The binder covered a mixed surface on a bacterial SRPBCC domain-containing protein, where aromatic and aliphatic side chains from strands and loops lay beside a helix and several charged residues. All structures and effects on binding described here were predicted by computation, not measured.

Target sequence: MTERSFTTTNVVDQTPMEVFDAVNNVRGWWSTDIDGPTDVAGAEFSYHYQDIHRHRFKIVEFVPGETVEWLCVEGYFNFTADPQERTDTRIRFDISPEGEGTRLRFTHVGLTRHHECYDVCANAWGGYVGSSLKTLIATGSGDRNNEVRNAEALQQRH

Starting minibinder, of 80 residues: GHDPESSKEAMRAIQAILREAYGFNDIPEVMELLAEVRRLVDEHGNPEEAREIVEDALRKHPSLEDVMRAVKRAFRERFQ

The predicted pose of the binder on its target:
């Protein structure tokens, strides 16, 4: 059996273009610590935290209301045996009408359970795409990475 | 030495433990703990004990700052 790439799907009430615009407002659902344009075809943007995590992307497909795809030009975690195992994977958003709403499918193409970082990445994308981005689409405000959220999670440890 | 597959499995288990504890693995302090545990495993080996050390520190210490200190101390005491 071929190992399956991580994927998650949202269905929302907003239009495909509203979903597309929200997807490209990456700082609204992921992090404000992103450098570079996130909404221009061919542009590169990046996230980093110290020398632990770097994730740099190039927008390689950009079809309004339908598709956004990022090539992971560098995916670095200093805590995995191969720190670069995410490099050359892709982030793909597929947007389509569904009933009276819109279907958004997120796929981290090439990220499979063979990757050491699979659980960290799947957890992060599940939260950011499955919850934060969905909330950004619905209300105009996401639940991106921020100090208040992080402090609450650390205090409410299970 | 230790088995590279065993080290990979231990780090994945620690990722899952921290996700269960905090809900998110991308919290800076959680990622700092992951990075430090990786460094200590690389320096000392013993990936199976690393998982136990993290689990024990979480049980004993409510703050992640104290967990980090306890993990570092446990590695020093067990492997120095």

In the starting model, binder helix 1 ran past the target's Arg113, Glu116, Val120 and Asn123. Helix 2 faced the target's Tyr49, Ile52, His53 and Phe79, and the loop joining these helices lay against target Asn123, Tyr128 and Arg149. Further contacts reached the target's C-terminal end. Each round made a substitution in the best binder so far, termed the template, and was judged against it.

## Round 1: Ala35→Ser

With Ala35→Ser, in helix 2, predicted binding was much stronger, and this design became the template. Alanine had only grazed the target's Asn78 and Phe79, whereas serine hydrogen-bonded to Asn78 and packed against target Ile52. A small hydroxyl-bearing side chain probably suited this meeting of polar and nonpolar groups. The pose also shifted, bringing binder Ile27 onto target Asn123 and Ala124 while some other contacts lapsed.

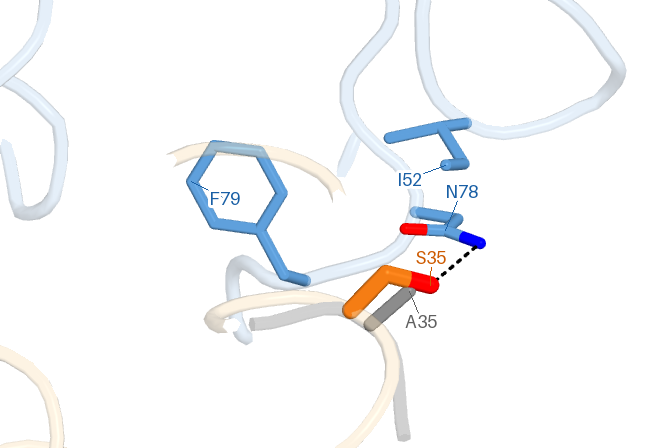
Ala35→Ser beside Ile52, Asn78 and Phe79, with the old side chain gray, the new one orange and these target residues blue. The close-ups each come from a single predicted structure, whose polar contacts are dashed; some don't hold up in repeat predictions, and the text doesn't count them.

## Round 2: Met11→Leu

Met11→Leu, in helix 1, was predicted to weaken binding greatly. Both side chains made only marginal contact with the target's Phe79 and Glu116, although binder Ile27 lost its packing against target Asn123. These small differences did not explain so large an effect.

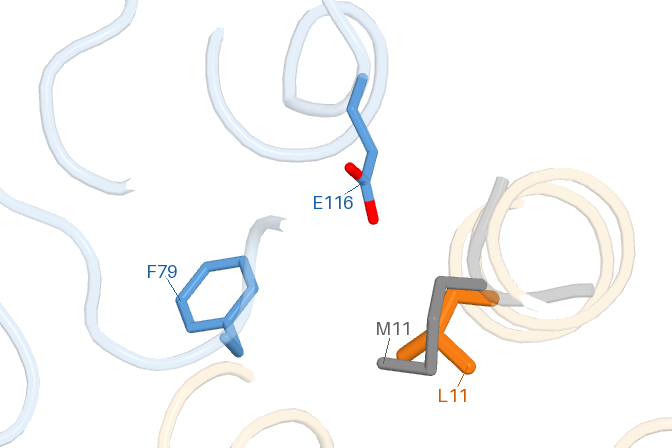
Met11→Leu with the target's Phe79 and Glu116.

## Round 3: Arg12→Trp

Arg12→Trp, also in helix 1, left predicted binding much weaker. Arginine had hydrogen-bonded to the backbone of target Arg113 and His114 and rested against Glu116. Tryptophan merely skimmed this loop, and the pose moved. Its rigid ring presumably could not replace a flexible side chain tipped with hydrogen-bond donors.

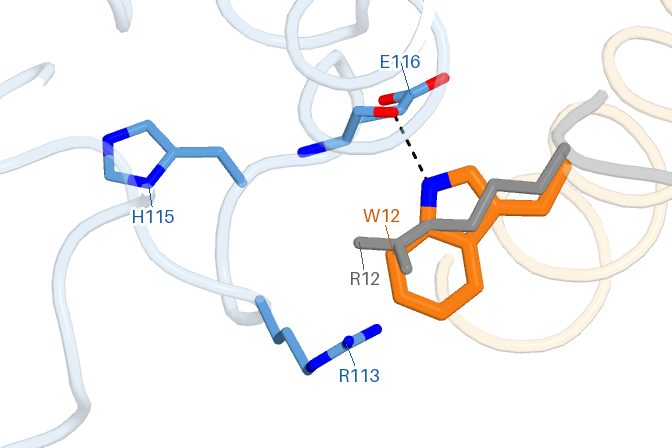
Arg12→Trp near target Arg113, His115 and Glu116, with the old binder superposed on the new pose.

## Round 4: Phe24→Ser

After Phe24→Ser, in the loop between helices 1 and 2, predicted binding was about the same, and the template was kept. Ring packing against target Gly127, Tyr128 and Ser131 gave way to a hydrogen bond with target Asn123. As the pose shifted, binder Asn25 and Asp26 gained contacts while Gln15 and Ile27 lost some, so gains and losses may have cancelled.

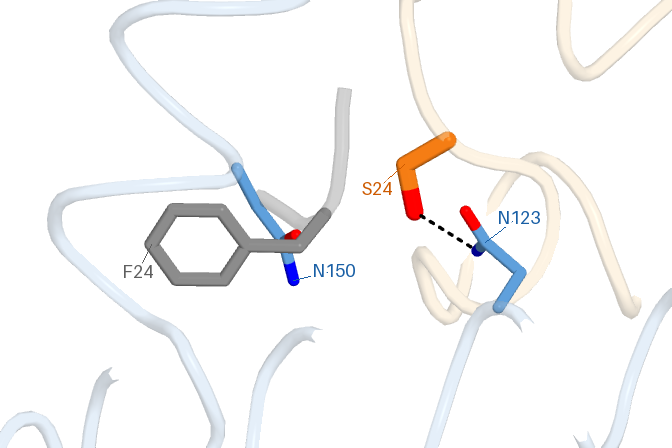
Phe24→Ser near target Asn123 and Asn150, with the old binder superposed on the new pose.

## Round 5: Ser35→Tyr

Ser35→Tyr was predicted to weaken binding. Tyrosine lay against the target's Asn78 but kept neither the hydrogen bond to it nor the packing on target Ile52. Although tyrosine also carries a hydroxyl, its ring probably held that group too far out to do the same job.

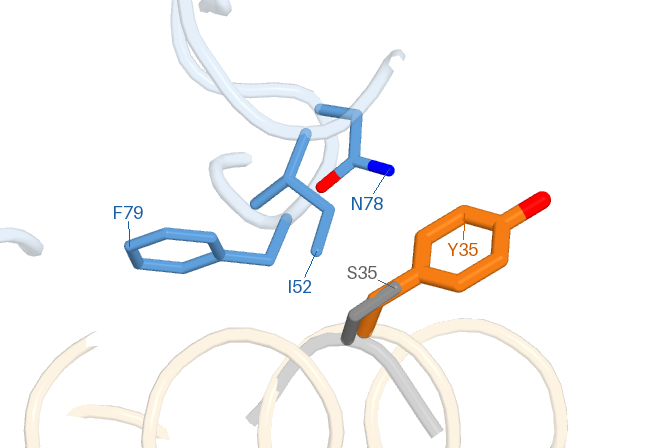
Ser35→Tyr with the target's Ile52, Asn78 and Phe79.

## Round 6: Arg12→Asn

With Arg12→Asn, predicted binding was far weaker. The hydrogen bonds to the backbone of target Arg113 and His114 disappeared, leaving only glancing contact with target Glu116 and Asp119. Asparagine can donate hydrogen bonds but was probably too short. Together with the tryptophan result, this suggested a need for both reach and suitably placed donors.

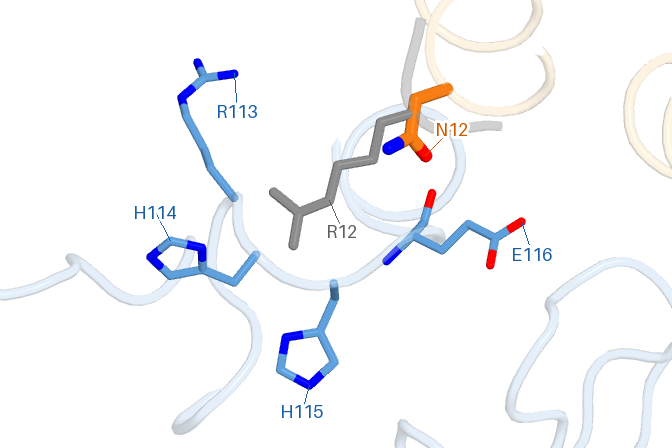
Arg12→Asn beside target Arg113, His114, His115 and Glu116.

## Round 7: Glu65→Ser

Glu65→Ser, in helix 4, left predicted binding essentially unchanged and was not adopted. Neither residue made lasting contact with the target, consistent with a position outside the interface. A new hydrogen bond from binder Arg12 to the backbone of target Glu116 brought no evident benefit.

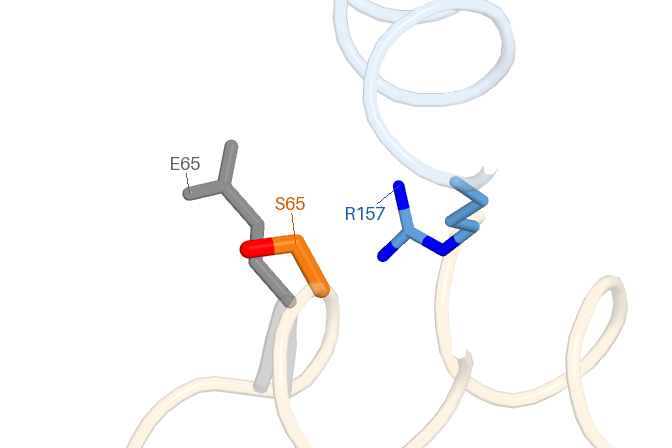
Glu65→Ser and target Arg157, with the old binder superposed on the new pose.

## Round 8: Leu34→Ala

Leu34→Ala, in helix 2, was predicted to weaken binding sharply. Leucine had spanned the target's Phe79 and Val120, whereas alanine reached only Phe79. Binder Gln15 also lost its hydrogen bond to the Val120 backbone, and binder Met31 came away from Phe79. Shortening the side chain probably left a gap in a hydrophobic cluster and loosened its surroundings.

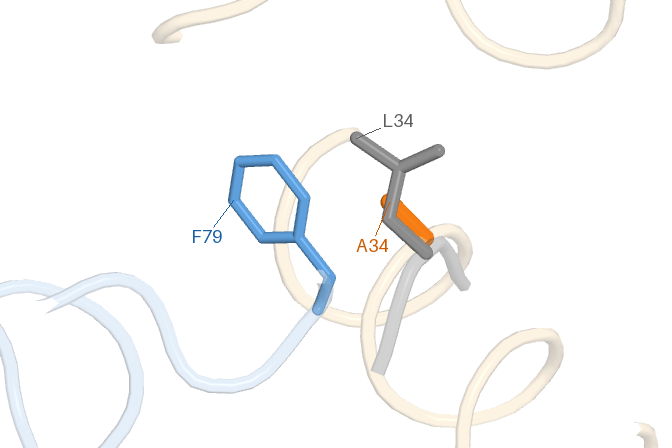
Leu34→Ala beside target Phe79, with the old binder superposed on the new pose.

## Round 9: Glu32→Asp

Glu32→Asp, in helix 2, gave much weaker predicted binding. Aspartate retained the hydrogen bond and packing with target Tyr49 but no longer reached target Ile52, and binder Ile27 lost contact with target Asn123. Since the charge was conserved, the missing methylene was the likely cause, through reduced packing or aspartate's lower tendency to form helices.

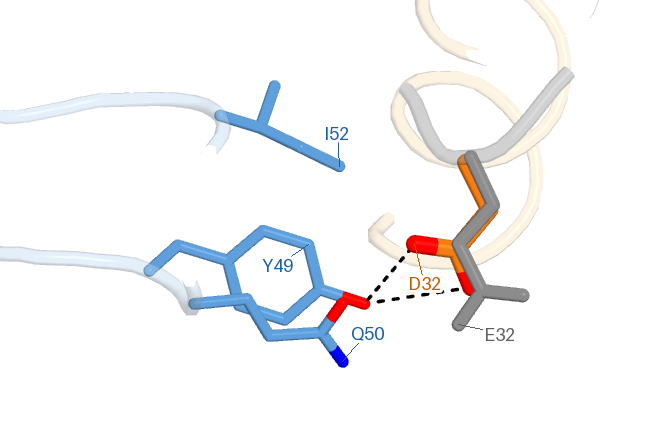
Glu32→Asp near target Tyr49, Gln50 and Ile52, with the old binder superposed on the new pose.

## Round 10: Pro28→Leu

Pro28→Leu, near the start of helix 2, was predicted to strengthen binding and joined Ser35 in the template. Both residues packed against the target's Tyr49. The backbone of binder Phe24 gained a hydrogen bond to target Asn123, while binder Arg19 and Met31 lost packing on target Asn123 and His53, respectively. Leucine may have fitted the aromatic surface better or freed the neighbouring backbone, but the contacts did not settle the cause.

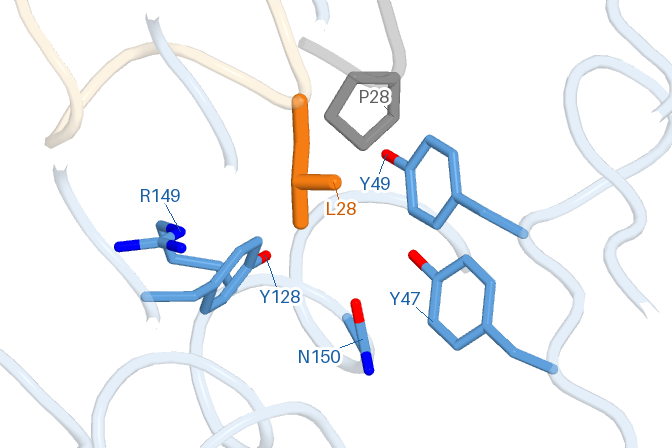
Pro28→Leu among target Tyr47, Tyr49, Tyr128, Arg149 and Asn150.

## Round 11: Ser35→Tyr

When Ser35→Tyr was made in the Leu28 template, predicted binding was again weaker. As before, tyrosine rested on target Asn78 without the hydrogen bond or the contact with target Ile52. A salt bridge formed between binder Arg38 and target Glu116 but evidently did not compensate.

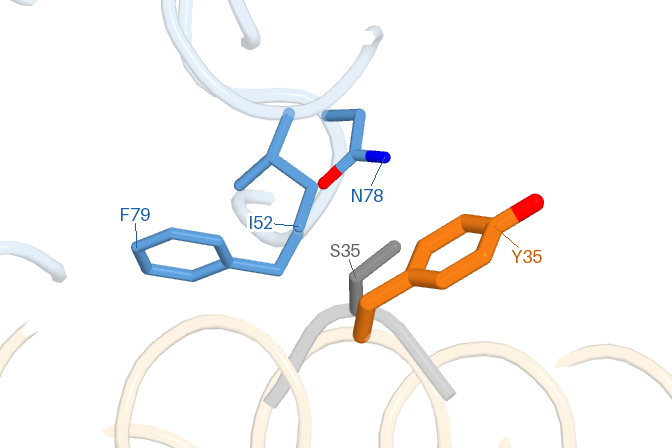
Ser35→Tyr alongside target Ile52, Asn78 and Phe79.

## Round 12: Leu34→Asn

Leu34→Asn made predicted binding weaker. Like alanine, asparagine touched target Phe79 but not Val120, and the contacts of binder Gln15 with the Val120 backbone and binder Met31 with Phe79 were again lost. An amide of roughly leucine's size was apparently a poor partner for these nonpolar side chains.

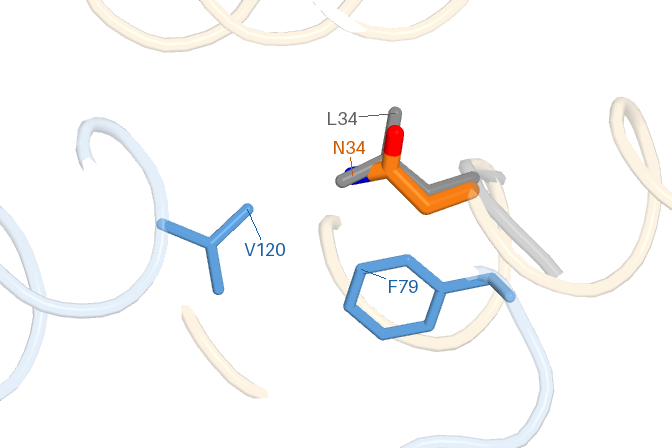
Leu34→Asn with the target's Phe79 and Val120.

## Round 13: Ser35→Leu

Ser35→Leu was predicted to weaken binding. Leucine packed more widely than serine, against target Ile52, Asn78 and Phe79, but its side chain could not hydrogen-bond to Asn78. Alanine and tyrosine had also lacked that bond, which suggested that it mattered more here than added packing.

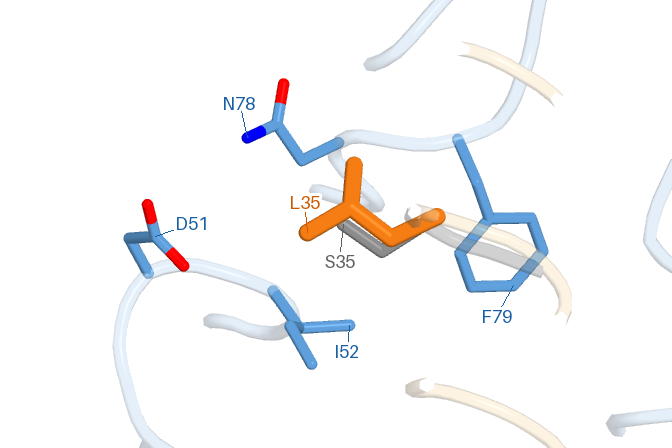
Ser35→Leu among target Asp51, Ile52, Asn78 and Phe79.

## Round 14: Gly23→His

The loop substitution Gly23→His made no appreciable difference to predicted binding, so glycine stayed. Glycine had brushed the target's Asn123, and histidine found no stable partner. That asparagine gained packing from binder Arg19 but lost its hydrogen bond to the backbone of binder Phe24, perhaps an even exchange.

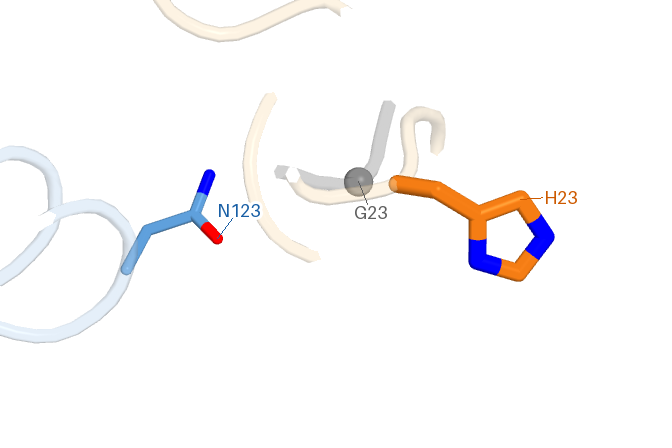
Gly23→His with the target's Asn123.

## Round 15: Asn25→Arg

With Asn25→Arg, in the same loop, predicted binding was stronger, and the substitution entered the template. Asparagine had scarcely reached target Arg149. Arginine formed a salt bridge with target Asp143, and its backbone hydrogen-bonded to Arg149. Its length and positive charge probably helped to secure the loop, where the backbone of binder Tyr22 also gained a hydrogen bond to target Asn123.

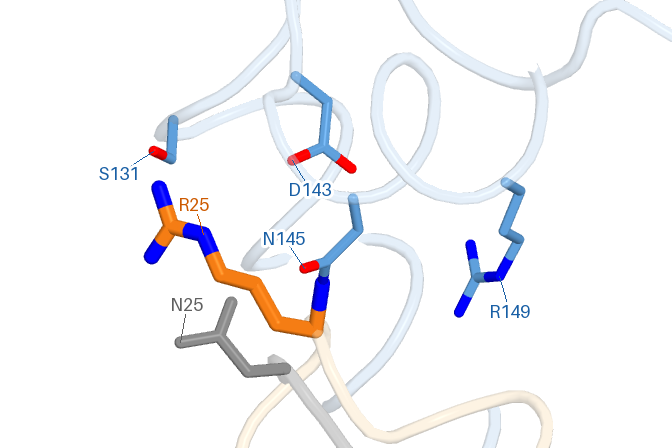
Asn25→Arg among target Ser131, Asp143, Asn145 and Arg149.

## Round 16: Leu34→Trp

Leu34→Trp resulted in far weaker predicted binding. Tryptophan kept contact with target Phe79 but not Val120, and binder Gln15 lost its hydrogen bonds to the backbone of target Glu116 and Val120. Hydrophobicity alone thus seemed insufficient, since the bulky ring, like the small and polar replacements, failed to bridge the site as leucine had.

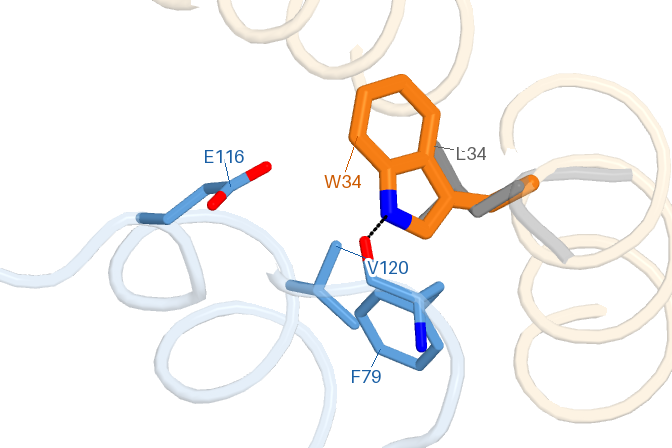
Leu34→Trp beside target Phe79, Glu116 and Val120.

## The resulting design and the target's preferences

The best design combined Ala35→Ser + Pro28→Leu + Asn25→Arg. Its predicted binding was much stronger than that of the starting binder, and its interface was modelled with confidence.

Final sequence: GHDPESSKEAMRAIQAILREAYGFRDILEVMELLSEVRRLVDEHGNPEEAREIVEDALRKHPSLEDVMRAVKRAFRERFQ

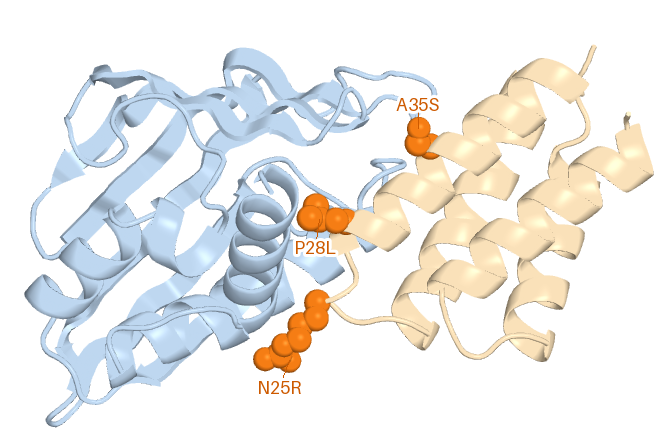
The whole final complex, with the target pale blue, the binder pale orange and the side chains that differ from the start as orange spheres.

Along binder helix 2, the predictions favoured closely fitted side chains. Position 34 suited leucine, spanning target Phe79 and Val120, while position 35 suited a small polar serine that could hydrogen-bond to target Asn78 and touch Ile52. Glutamate at 32 had the length to contact both target Tyr49 and Ile52, and leucine was preferred to proline at 28. Binder Ile27 and Met31 added nonpolar packing, although neither was varied.

On helix 1 and the following loop, the predictions favoured long basic side chains: Arg12 to engage the backbone of target Arg113 to His115, and Arg25 to pair with target Asp143. Methionine was preferred to leucine at binder position 11, for unclear reasons, whereas positions 23, 24 and 65 each tolerated the one replacement tried. The changes to avoid in the binder, according to the predictions, were shortening Glu32, exchanging Arg12 for a short or rigid residue, placing bulk at 35, and making Leu34 smaller, polar or much larger.